# Replacements in a nanobody directed at a Dyadobacter hemin receptor

The target is a hemin receptor from Dyadobacter, possibly a single domain of the protein.

Target sequence: MTDSKILIIKNSWFHIINNTENAGEYFYQVLFQLDPSLKPMFKTNTEEQSKKLVMMLSYVISKLNVLDQIMPQIEGLAQRHTKYGVSPDHYQIVGQALIQMLEYKLEKHWNEEIKAAWLEVYTILSGAMIQSTSEVYNV

Starting nanobody, the first baseline (numbered sequentially): EVQLVESGGGLVQAGGSLRLSCVASGIPVEERILAWYRQPPGNERDWVATIYQDLIHYADSVKGRFTVSRDNAKNTLYLQMNSLEPEDTATYYCWDQLDDIWGQGTLVTVSS

Predicted complex (target, then binder):
Amino acid sequence: MTDSKILIIKNSWFHIINNTENAGEYFYQVLFQLDPSLKPMFKTNTEEQSKKLVMMLSYVISKLNVLDQIMPQIEGLAQRHTKYGVSPDHYQIVGQALIQMLEYKLEKHWNEEIKAAWLEVYTILSGAMIQSTSEVYNV
Amino acid sequence: EVQLVESGGGLVQAGGSLRLSCVASGIPVEERILAWYRQPPGNERDWVATIYQDLIHYADSVKGRFTVSRDNAKNTLYLQMNSLEPEDTATYYCWDQLDDIWGQGTLVTVSS
């Protein structure tokens, strides 16, 4: 990823968390609208899940310039998700919900350059998470 | 080896205050997503608060009464609990979200 794309992602994310409320809650609302069958997979309330999501995104975004240093934590997360029944198809739906949340929260600031930067980082992260789960299944 | 150890629990009267500590080893607290959870007797664990860098989120039930902070030099996470109510009676745990590591917990009992 380029330094300019990293800056685009950081600026857009910290704009959302500093200037809007309920980004995580909106994400889960969209996610369950896209695929209602995902709702039973979440045993905790939406408040808790929303805060976990926002914190995890904030962590990853703060480390975009050193993404290789956090890959072990990302892979461990992916492997734990497999135990909860998360499959590779779910990552596609998650990506759609993420983009819709960003578009909604950024309003007039949303543009194709921001969308492309977020799709690139999501493709990198979801690709790594999917790859780590396929290695588990090959054992 | 990553470990989290809670302390500071005890018996306190309603309306009182208590500060819990979570000492981490093997991980720098300033680089982790750390959370406080509590488990009331006979119930499931409830989320209390989470901290990452300057981002701090609280459950609605504790907003305004509880404050999370950390001391990076001591590698310690704190939970300052004020205006305690009997409903706050629980075992309090700290949690590392990135590696899914829990402490052993510290018991807080709030009496009327």

All structures and binding outcomes described here are computational predictions, not measurements.

## 1. I51V and Y52R

In the binder's CDR2, Ile51 grazes target Met55, while Tyr52 lies against target Ser58, Tyr59 and Ser62 and hydrogen-bonds to Ser62. Applied to the baseline, I51V with Y52R strongly disfavors predicted binding. No reliable pose emerges. A flexible, charged arginine may be a poor substitute for the flat ring and its hydroxyl, although the two replacements cannot be separated.

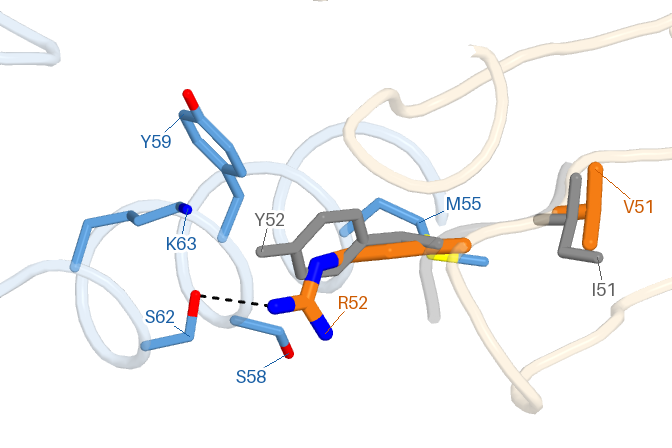
Y52R and I51V near target Met55, Ser58, Tyr59 and Ser62, with old side chains in gray, new ones in orange and target residues in blue. Only one of the repeated predictions is pictured each time, with dashes for its possible hydrogen bonds; the text follows the consensus of the predictions, so the two can differ.

## 2. L98Y and D99Y

In CDR3, Leu98 contacts target Met56 and Tyr59, and its backbone hydrogen-bonds to target Arg80. Binder Asp99 brushes target Gln73 and Arg80. Together, L98Y and D99Y are predicted to disfavor binding to the target sharply. The complex cannot be modelled with confidence, perhaps because adjacent tyrosines are too bulky for this loop's site.

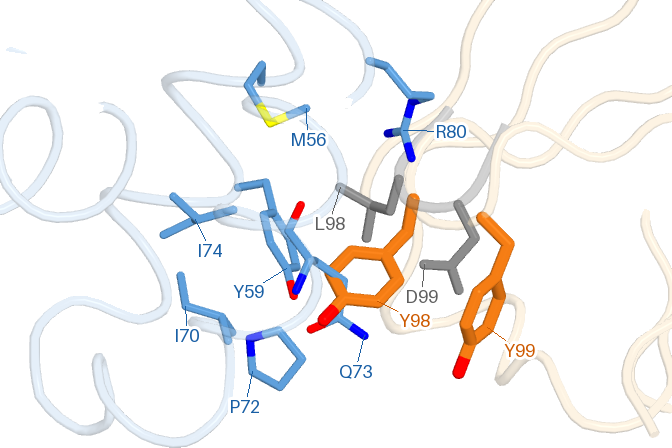
L98Y and D99Y laid onto the baseline pose, near target Met56, Tyr59, Gln73 and Arg80.

## 3. D99E and D100W

Binder Asp99 sits at the edge of the interface, and Asp100 rests against target Arg80. Versus the baseline, the D99E/D100W variant is predicted to be much the weaker binder. Its placement is uncertain. D99E preserves charge, so the likelier cause is exchanging a small acid for a large indole beside the positive arginine.

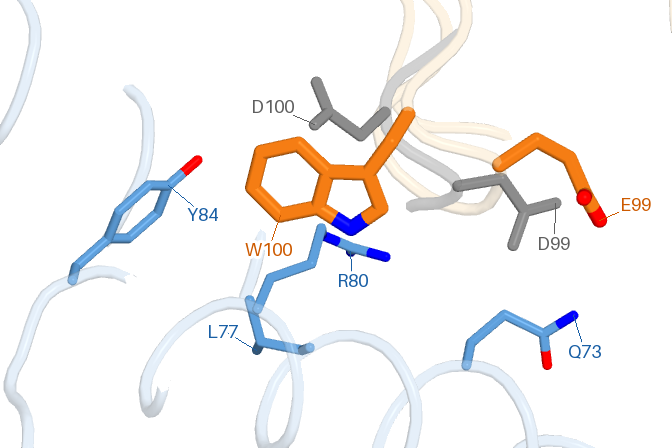
D100W and D99E laid onto the baseline pose, near target Gln73, Leu77 and Arg80.

## 4. I51M, L55I and L98F

Binder Ile51 grazes target Met55, Leu55 contacts target Ile17 and Met55, and Leu98 meets target Met56 and Tyr59. I51M, L55I and L98F are expected to make the binder looser than the baseline. Binder Met51 and Ile55 repeat the old contacts, and Tyr52 gains target Met55. Binder Phe98 keeps its partners and extends to target Gln73, Ile74 and Leu77. These wider contacts do not explain the decline.

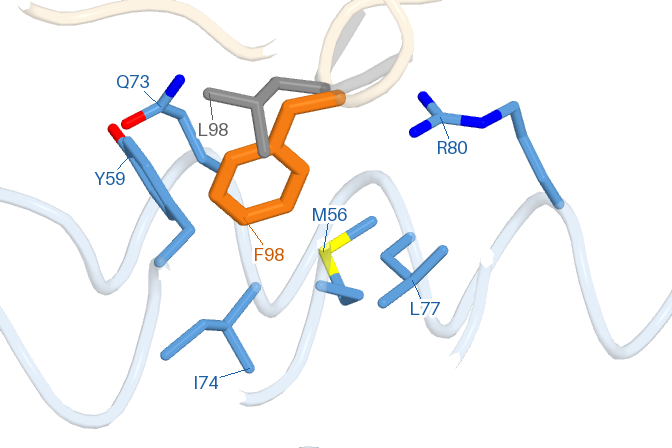
L98F near target Met56, Tyr59, Gln73, Ile74 and Leu77.

## 5. R32L and Y52W

Arg32 in CDR1 only skims target Gln73, whereas binder Tyr52 covers target Ser58, Tyr59 and Ser62. Predicted engagement of the target wanes steeply with R32L and Y52W, and no dependable pose remains. Tryptophan is aromatic but larger and lacks the hydroxyl, suggesting that aromaticity alone is insufficient at position 52. R32L may also contribute.

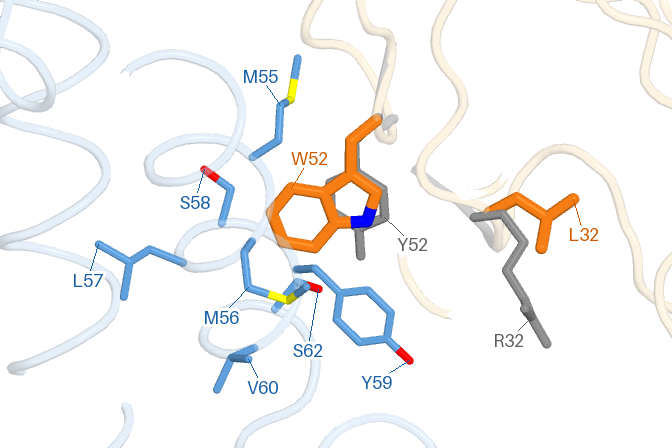
Y52W and R32L laid onto the baseline pose, near target Met55, Ser58, Tyr59 and Ser62.

## 6. I33L, L55Y and D100E

Binder Ile33 contacts target Met55 and Tyr59, Leu55 contacts target Ile17 and Met55, and Asp100 meets target Arg80. For this binder, I33L, L55Y and D100E greatly hinder predicted binding. The binder finds no well-defined position. Tyr55 is the largest change and may crowd its nonpolar site, but either conservative replacement could also disturb the fit.

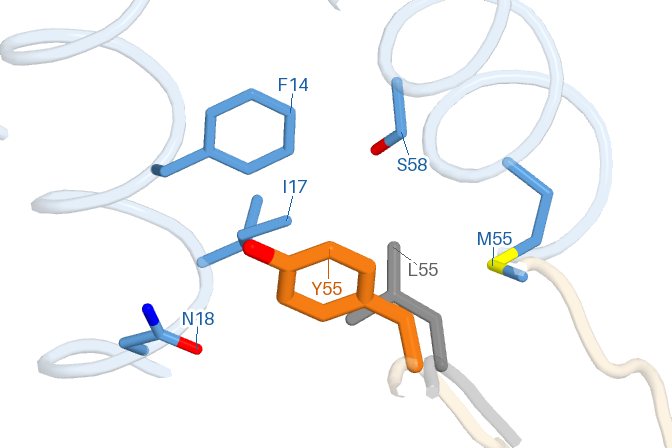
L55Y near target Phe14, Ile17 and Met55.

## 7. D54G and L98I

Asp54 in CDR2 has no persistent contact with the target, while binder Leu98 lies against target Met56 and Tyr59. Applied to the baseline, D54G with L98I favors predicted binding, and this variant becomes the baseline. Binder Ile98 trades target Met56 for Gln73, retaining Tyr59 and the backbone hydrogen bond to Arg80. Binder Gly54 makes no steady contact either. Isoleucine's branching may fit better, or glycine may relax the CDR2 turn.

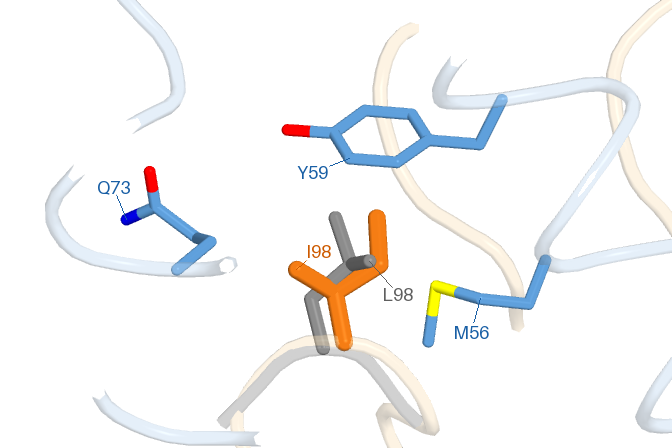
L98I near target Met56, Tyr59 and Gln73.

## 8. I33Y, T50I and D100Q

Binder Ile33 now contacts target Met55, Met56 and Tyr59, with Thr50 against target Met55 and Asp100 against target Arg80. Within the binding region, I33Y, T50I and D100Q heavily disfavor predicted binding. No credible pose results. Added bulk around target Met55 and loss of the negative charge near Arg80 are both plausible causes.

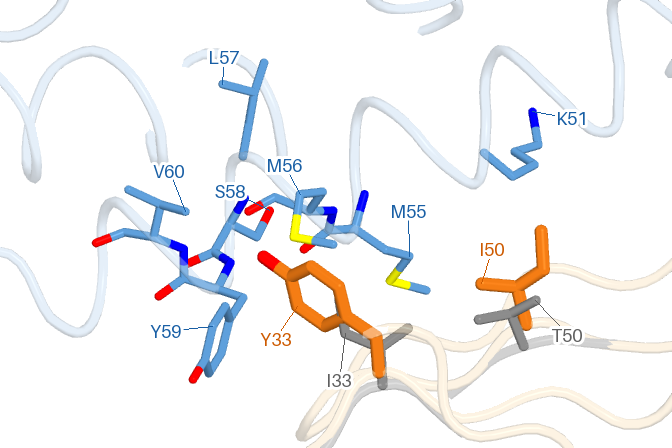
I33Y and T50I laid onto the baseline pose, near target Lys51, Met55, Met56 and Tyr59.

## 9. R32P, T50N and D99N

Binder Arg32 and Asp99 lightly touch target Gln73, Asp99 also brushes target Arg80, and Thr50 contacts target Met55. The R32P/T50N/D99N variant is predicted to be a stronger binder than the baseline, and is carried forward.

Binder Asn50 keeps target Met55 and adds a hydrogen bond to the backbone of target Lys51. Binder Pro32 makes no steady contact, and Asn99 only grazes target Gln73. Nearby, binder Tyr52 gains target Met55, while Ile33 loses target Met56. The new amide bond may help, though no replacement is tested alone.

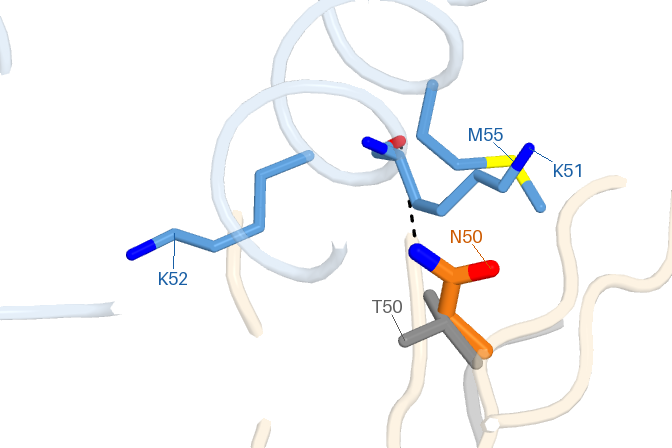
T50N near target Lys51, Lys52 and Met55.

## 10. N50T, L55I and H57F

Binder Asn50 bonds to the backbone of target Lys51 and, like Leu55, contacts target Met55. Binder His57 lies over target Lys51, Val54 and Met55. N50T, L55I and H57F leave the binder neither tighter nor looser in the prediction, so the baseline stands.

Binder Thr50 loses the hydrogen bond, Ile55 adds target Ile17, and Phe57 keeps the histidine's partners. Binder Asp100 forms a salt bridge with target Arg80. These gains and losses may cancel.

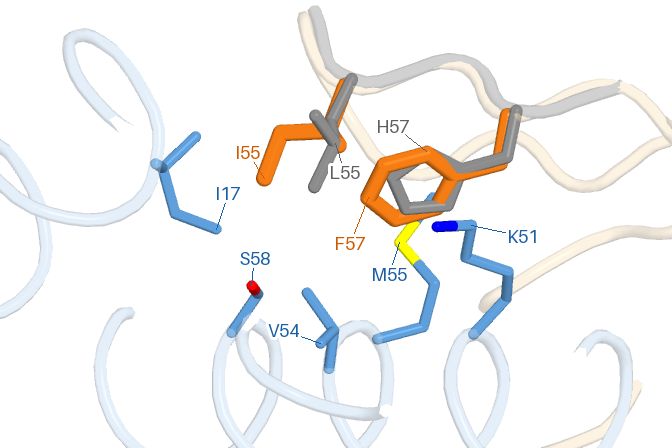
H57F and L55I near target Ile17, Lys51, Val54 and Met55.

## 11. P32M, L55I and H57F

Binder Pro32 has no lasting target contact, Leu55 touches target Met55, and His57 covers target Lys51, Val54 and Met55. Modelled engagement of the target intensifies with P32M, L55I and H57F, which enter the baseline.

Binder Ile55 reaches target Phe14 and Ile17 as well as Met55, Phe57 retains the histidine's contacts, and Met32 has no steady partner. Fuller nonpolar packing is a plausible reason. However, variant 10 shares L55I and H57F, so keeping Asn50 or introducing Met32 appears to matter too.

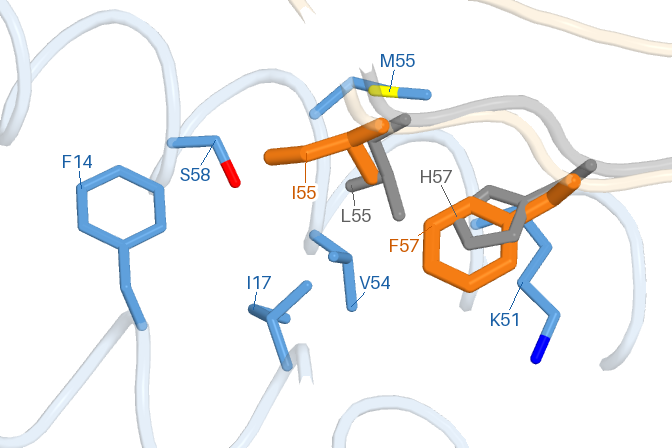
H57F and L55I near target Phe14, Ile17, Lys51, Val54 and Met55.

## 12. I51F, Y52R and I55G

Binder Ile51 skims target Met55, Tyr52 spans target Met55, Ser58, Tyr59 and Ser62, and Ile55 meets target Phe14, Ile17 and Met55. For this binder, I51F, Y52R and I55G severely hinder predicted binding. No trustworthy pose is obtained. Removing both the tyrosine ring and the isoleucine side chain probably strips CDR2 of much of its packing surface.

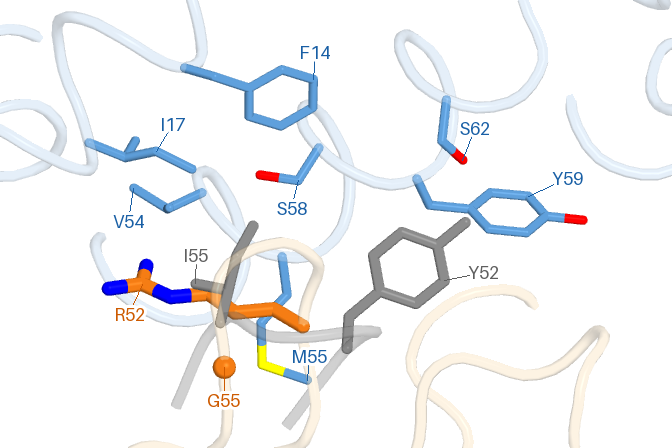
Y52R and I55G near target Phe14, Ile17, Met55, Tyr59 and Ser62.

## 13. E31I, N50A and Y58G

Binder Glu31 forms a salt bridge with target Lys63, Asn50 contacts target Met55, and Tyr58 grazes target Glu47. Applied to the baseline, E31I, N50A and Y58G strongly disfavor predicted binding. The pose becomes unreliable. Isoleucine cannot form the salt bridge, alanine offers less contact surface, and glycine may destabilize the strand at the end of CDR2.

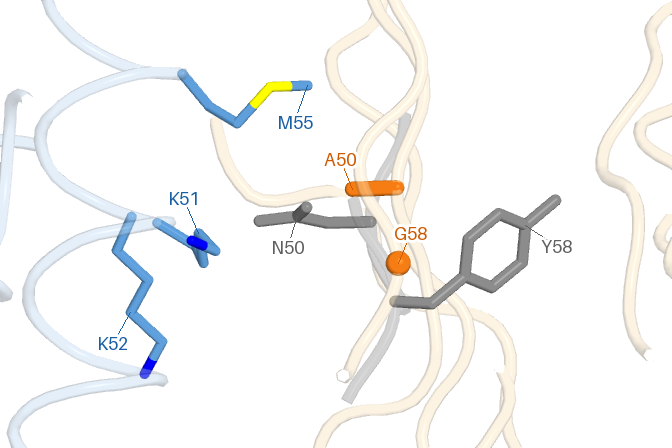
N50A and Y58G near target Lys51, Lys52 and Met55.

## 14. N50I and Q97W

Binder Asn50 rests on target Met55. Gln97 in CDR3 contacts target Lys52 and Leu77, hydrogen-bonds to the Lys52 backbone, and bonds through its own backbone to target Arg80. Together, N50I and Q97W are predicted to disfavor binding to the target.

Binder Ile50 keeps target Met55, while Trp97 adds target Met56 but loses the bond to Lys52. Elsewhere, binder Ile33 shifts from target Met55 to Leu77, Ile55 loses target Phe14, Tyr37 bonds to target Lys52, and Asp60 meets target Glu47. The indole may displace the binder while sacrificing a polar anchor.

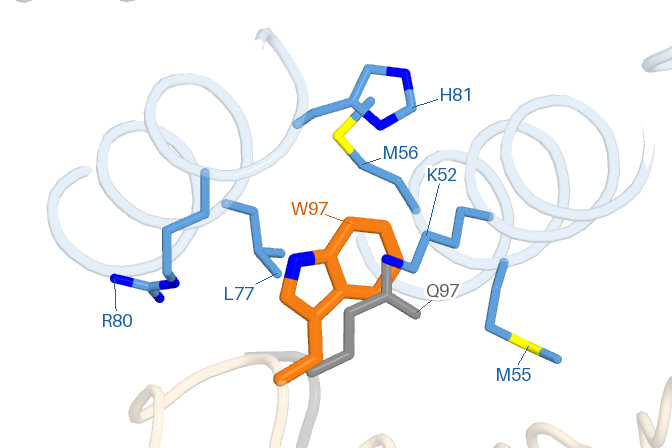
Q97W near target Lys52, Met56, Leu77 and Arg80.

## 15. N50T, F57K and I98L

Binder Asn50 contacts target Met55, Phe57 covers target Lys51, Val54 and Met55, and Ile98 contacts target Tyr59 and Gln73. Versus the baseline, the N50T/F57K/I98L variant is predicted to be a far weaker binder.

Binder Thr50 keeps target Met55, Lys57 loses target Val54, and Leu98 trades target Gln73 for Met56. The backbones of binder residues 97 and 98 both release target Arg80, and Gln97 loses target Leu77. Thr50 and Leu98 both occur in the starting design, which casts suspicion on the new positive charge beside target Lys51.

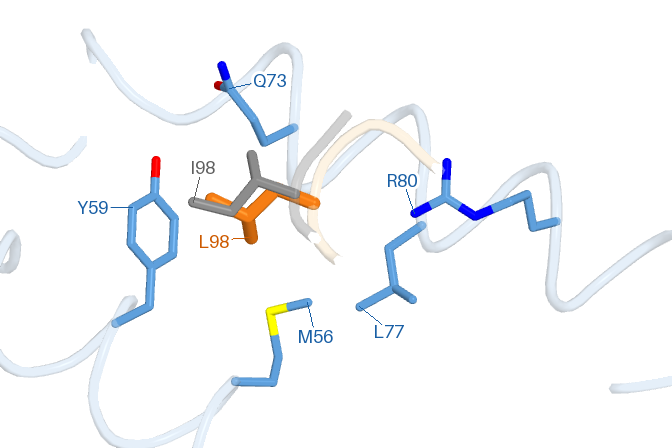
I98L near target Met56, Tyr59, Gln73 and Arg80.

## 16. I33V, I56V and D100R

Binder Ile33 contacts target Met55 and Tyr59, Ile56 brushes target Met55, and Asp100 lies against target Arg80. I33V, I56V and D100R are expected to make the binder much looser than the baseline. No convincing complex forms in the model. Binder Arg100 may repel target Arg80, and the shorter Val33 may leave a gap.

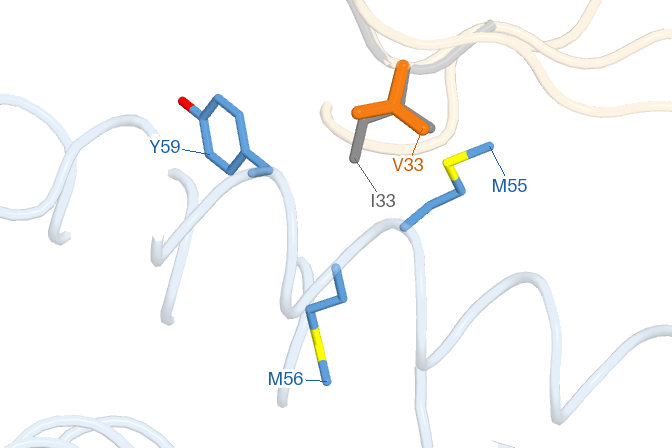
I33V laid onto the baseline pose, near target Met55, Met56 and Tyr59.

## 17. I33F and Y52N

Binder Ile33 and Tyr52 share target Met55 and Tyr59, and Tyr52 also hydrogen-bonds to target Ser62. Predicted engagement falls sharply with I33F and Y52N, leaving the binder's position unresolved. Phenylalanine may crowd the site, while asparagine probably lacks the tyrosine's reach and surface.

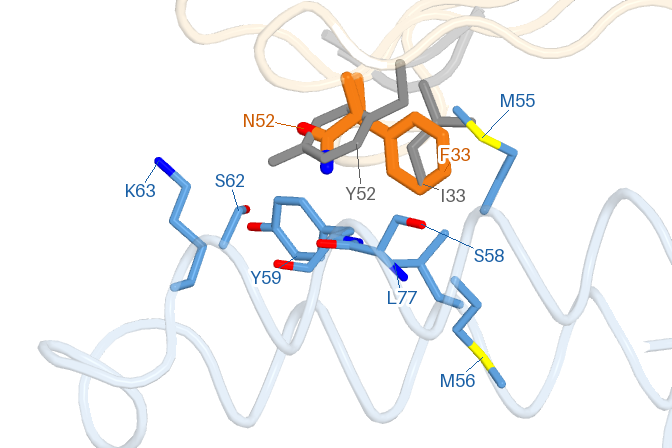
Y52N and I33F near target Met55, Ser58, Tyr59 and Ser62.

## 18. F57L and Q97W

Binder Phe57 covers target Lys51, Val54 and Met55, while Gln97 contacts target Lys52 and Leu77 and bonds to the Lys52 backbone. For this binder, F57L with Q97W greatly hinders predicted binding. Binder Leu57 keeps the same partners with a smaller side chain. Binder Trp97 adds target Met55 and Met56 but again loses the bond to Lys52, suggesting that extra nonpolar contact does not make up for it.

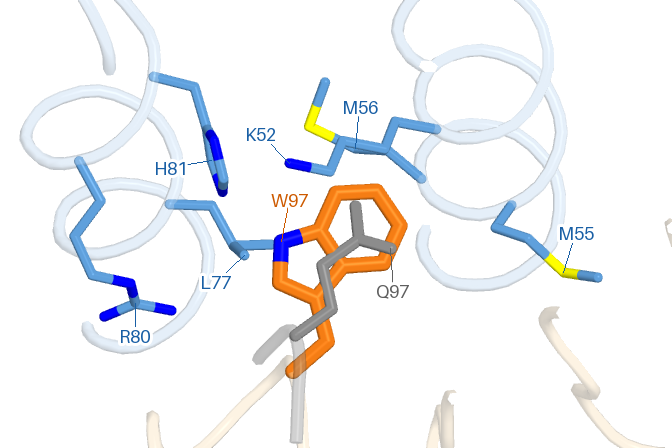
Q97W near target Lys52, Met55, Met56 and Leu77.

## Final design and what the predictions favor

Variant 11 is the best design, with a confidently modelled interface and far better predicted binding than the start. It carries R32M, T50N, D54G, L55I, H57F, L98I and D99N.

Final sequence: EVQLVESGGGLVQAGGSLRLSCVASGIPVEEMILAWYRQPPGNERDWVANIYQGIIFYADSVKGRFTVSRDNAKNTLYLQMNSLEPEDTATYYCWDQINDIWGQGTLVTVSS

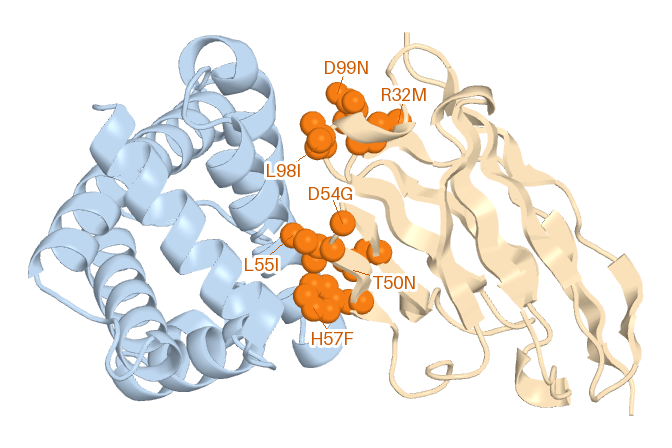
The final complex, with the target in pale blue, the binder in pale orange and side chains that differ from the start as orange spheres.

The predictions favor closely fitted, uncharged side chains around target Met55. Binder Ile33 and Tyr52 also cover target Tyr59, with Tyr52 bonding to Ser62. Binder Ile55 extends to target Phe14 and Ile17, and Phe57 lies over target Lys51 and Val54. A small polar residue suits position 50, although Asn50's hydrogen bond does not persist in the final model.

Polar contacts surround this patch. Binder Glu31 pairs with target Lys63, Gln97 bonds to the backbone of target Lys52, and the backbones of Gln97 and Ile98 hold target Arg80, with Asp100 alongside. Binder Tyr37, Trp47 and Trp95, none of them varied, cover target Glu47, Glu48, Lys51 and Lys52.

The predictions disfavor large aromatics at binder positions 97 to 100, even where they add contacts, and positive charges facing target Lys51 or Arg80. Every variant that replaces binder Ile33, Tyr52 or Asp100 loses its reliable pose, so these residues are best retained. Because every variant combines replacements, these individual preferences remain inferences.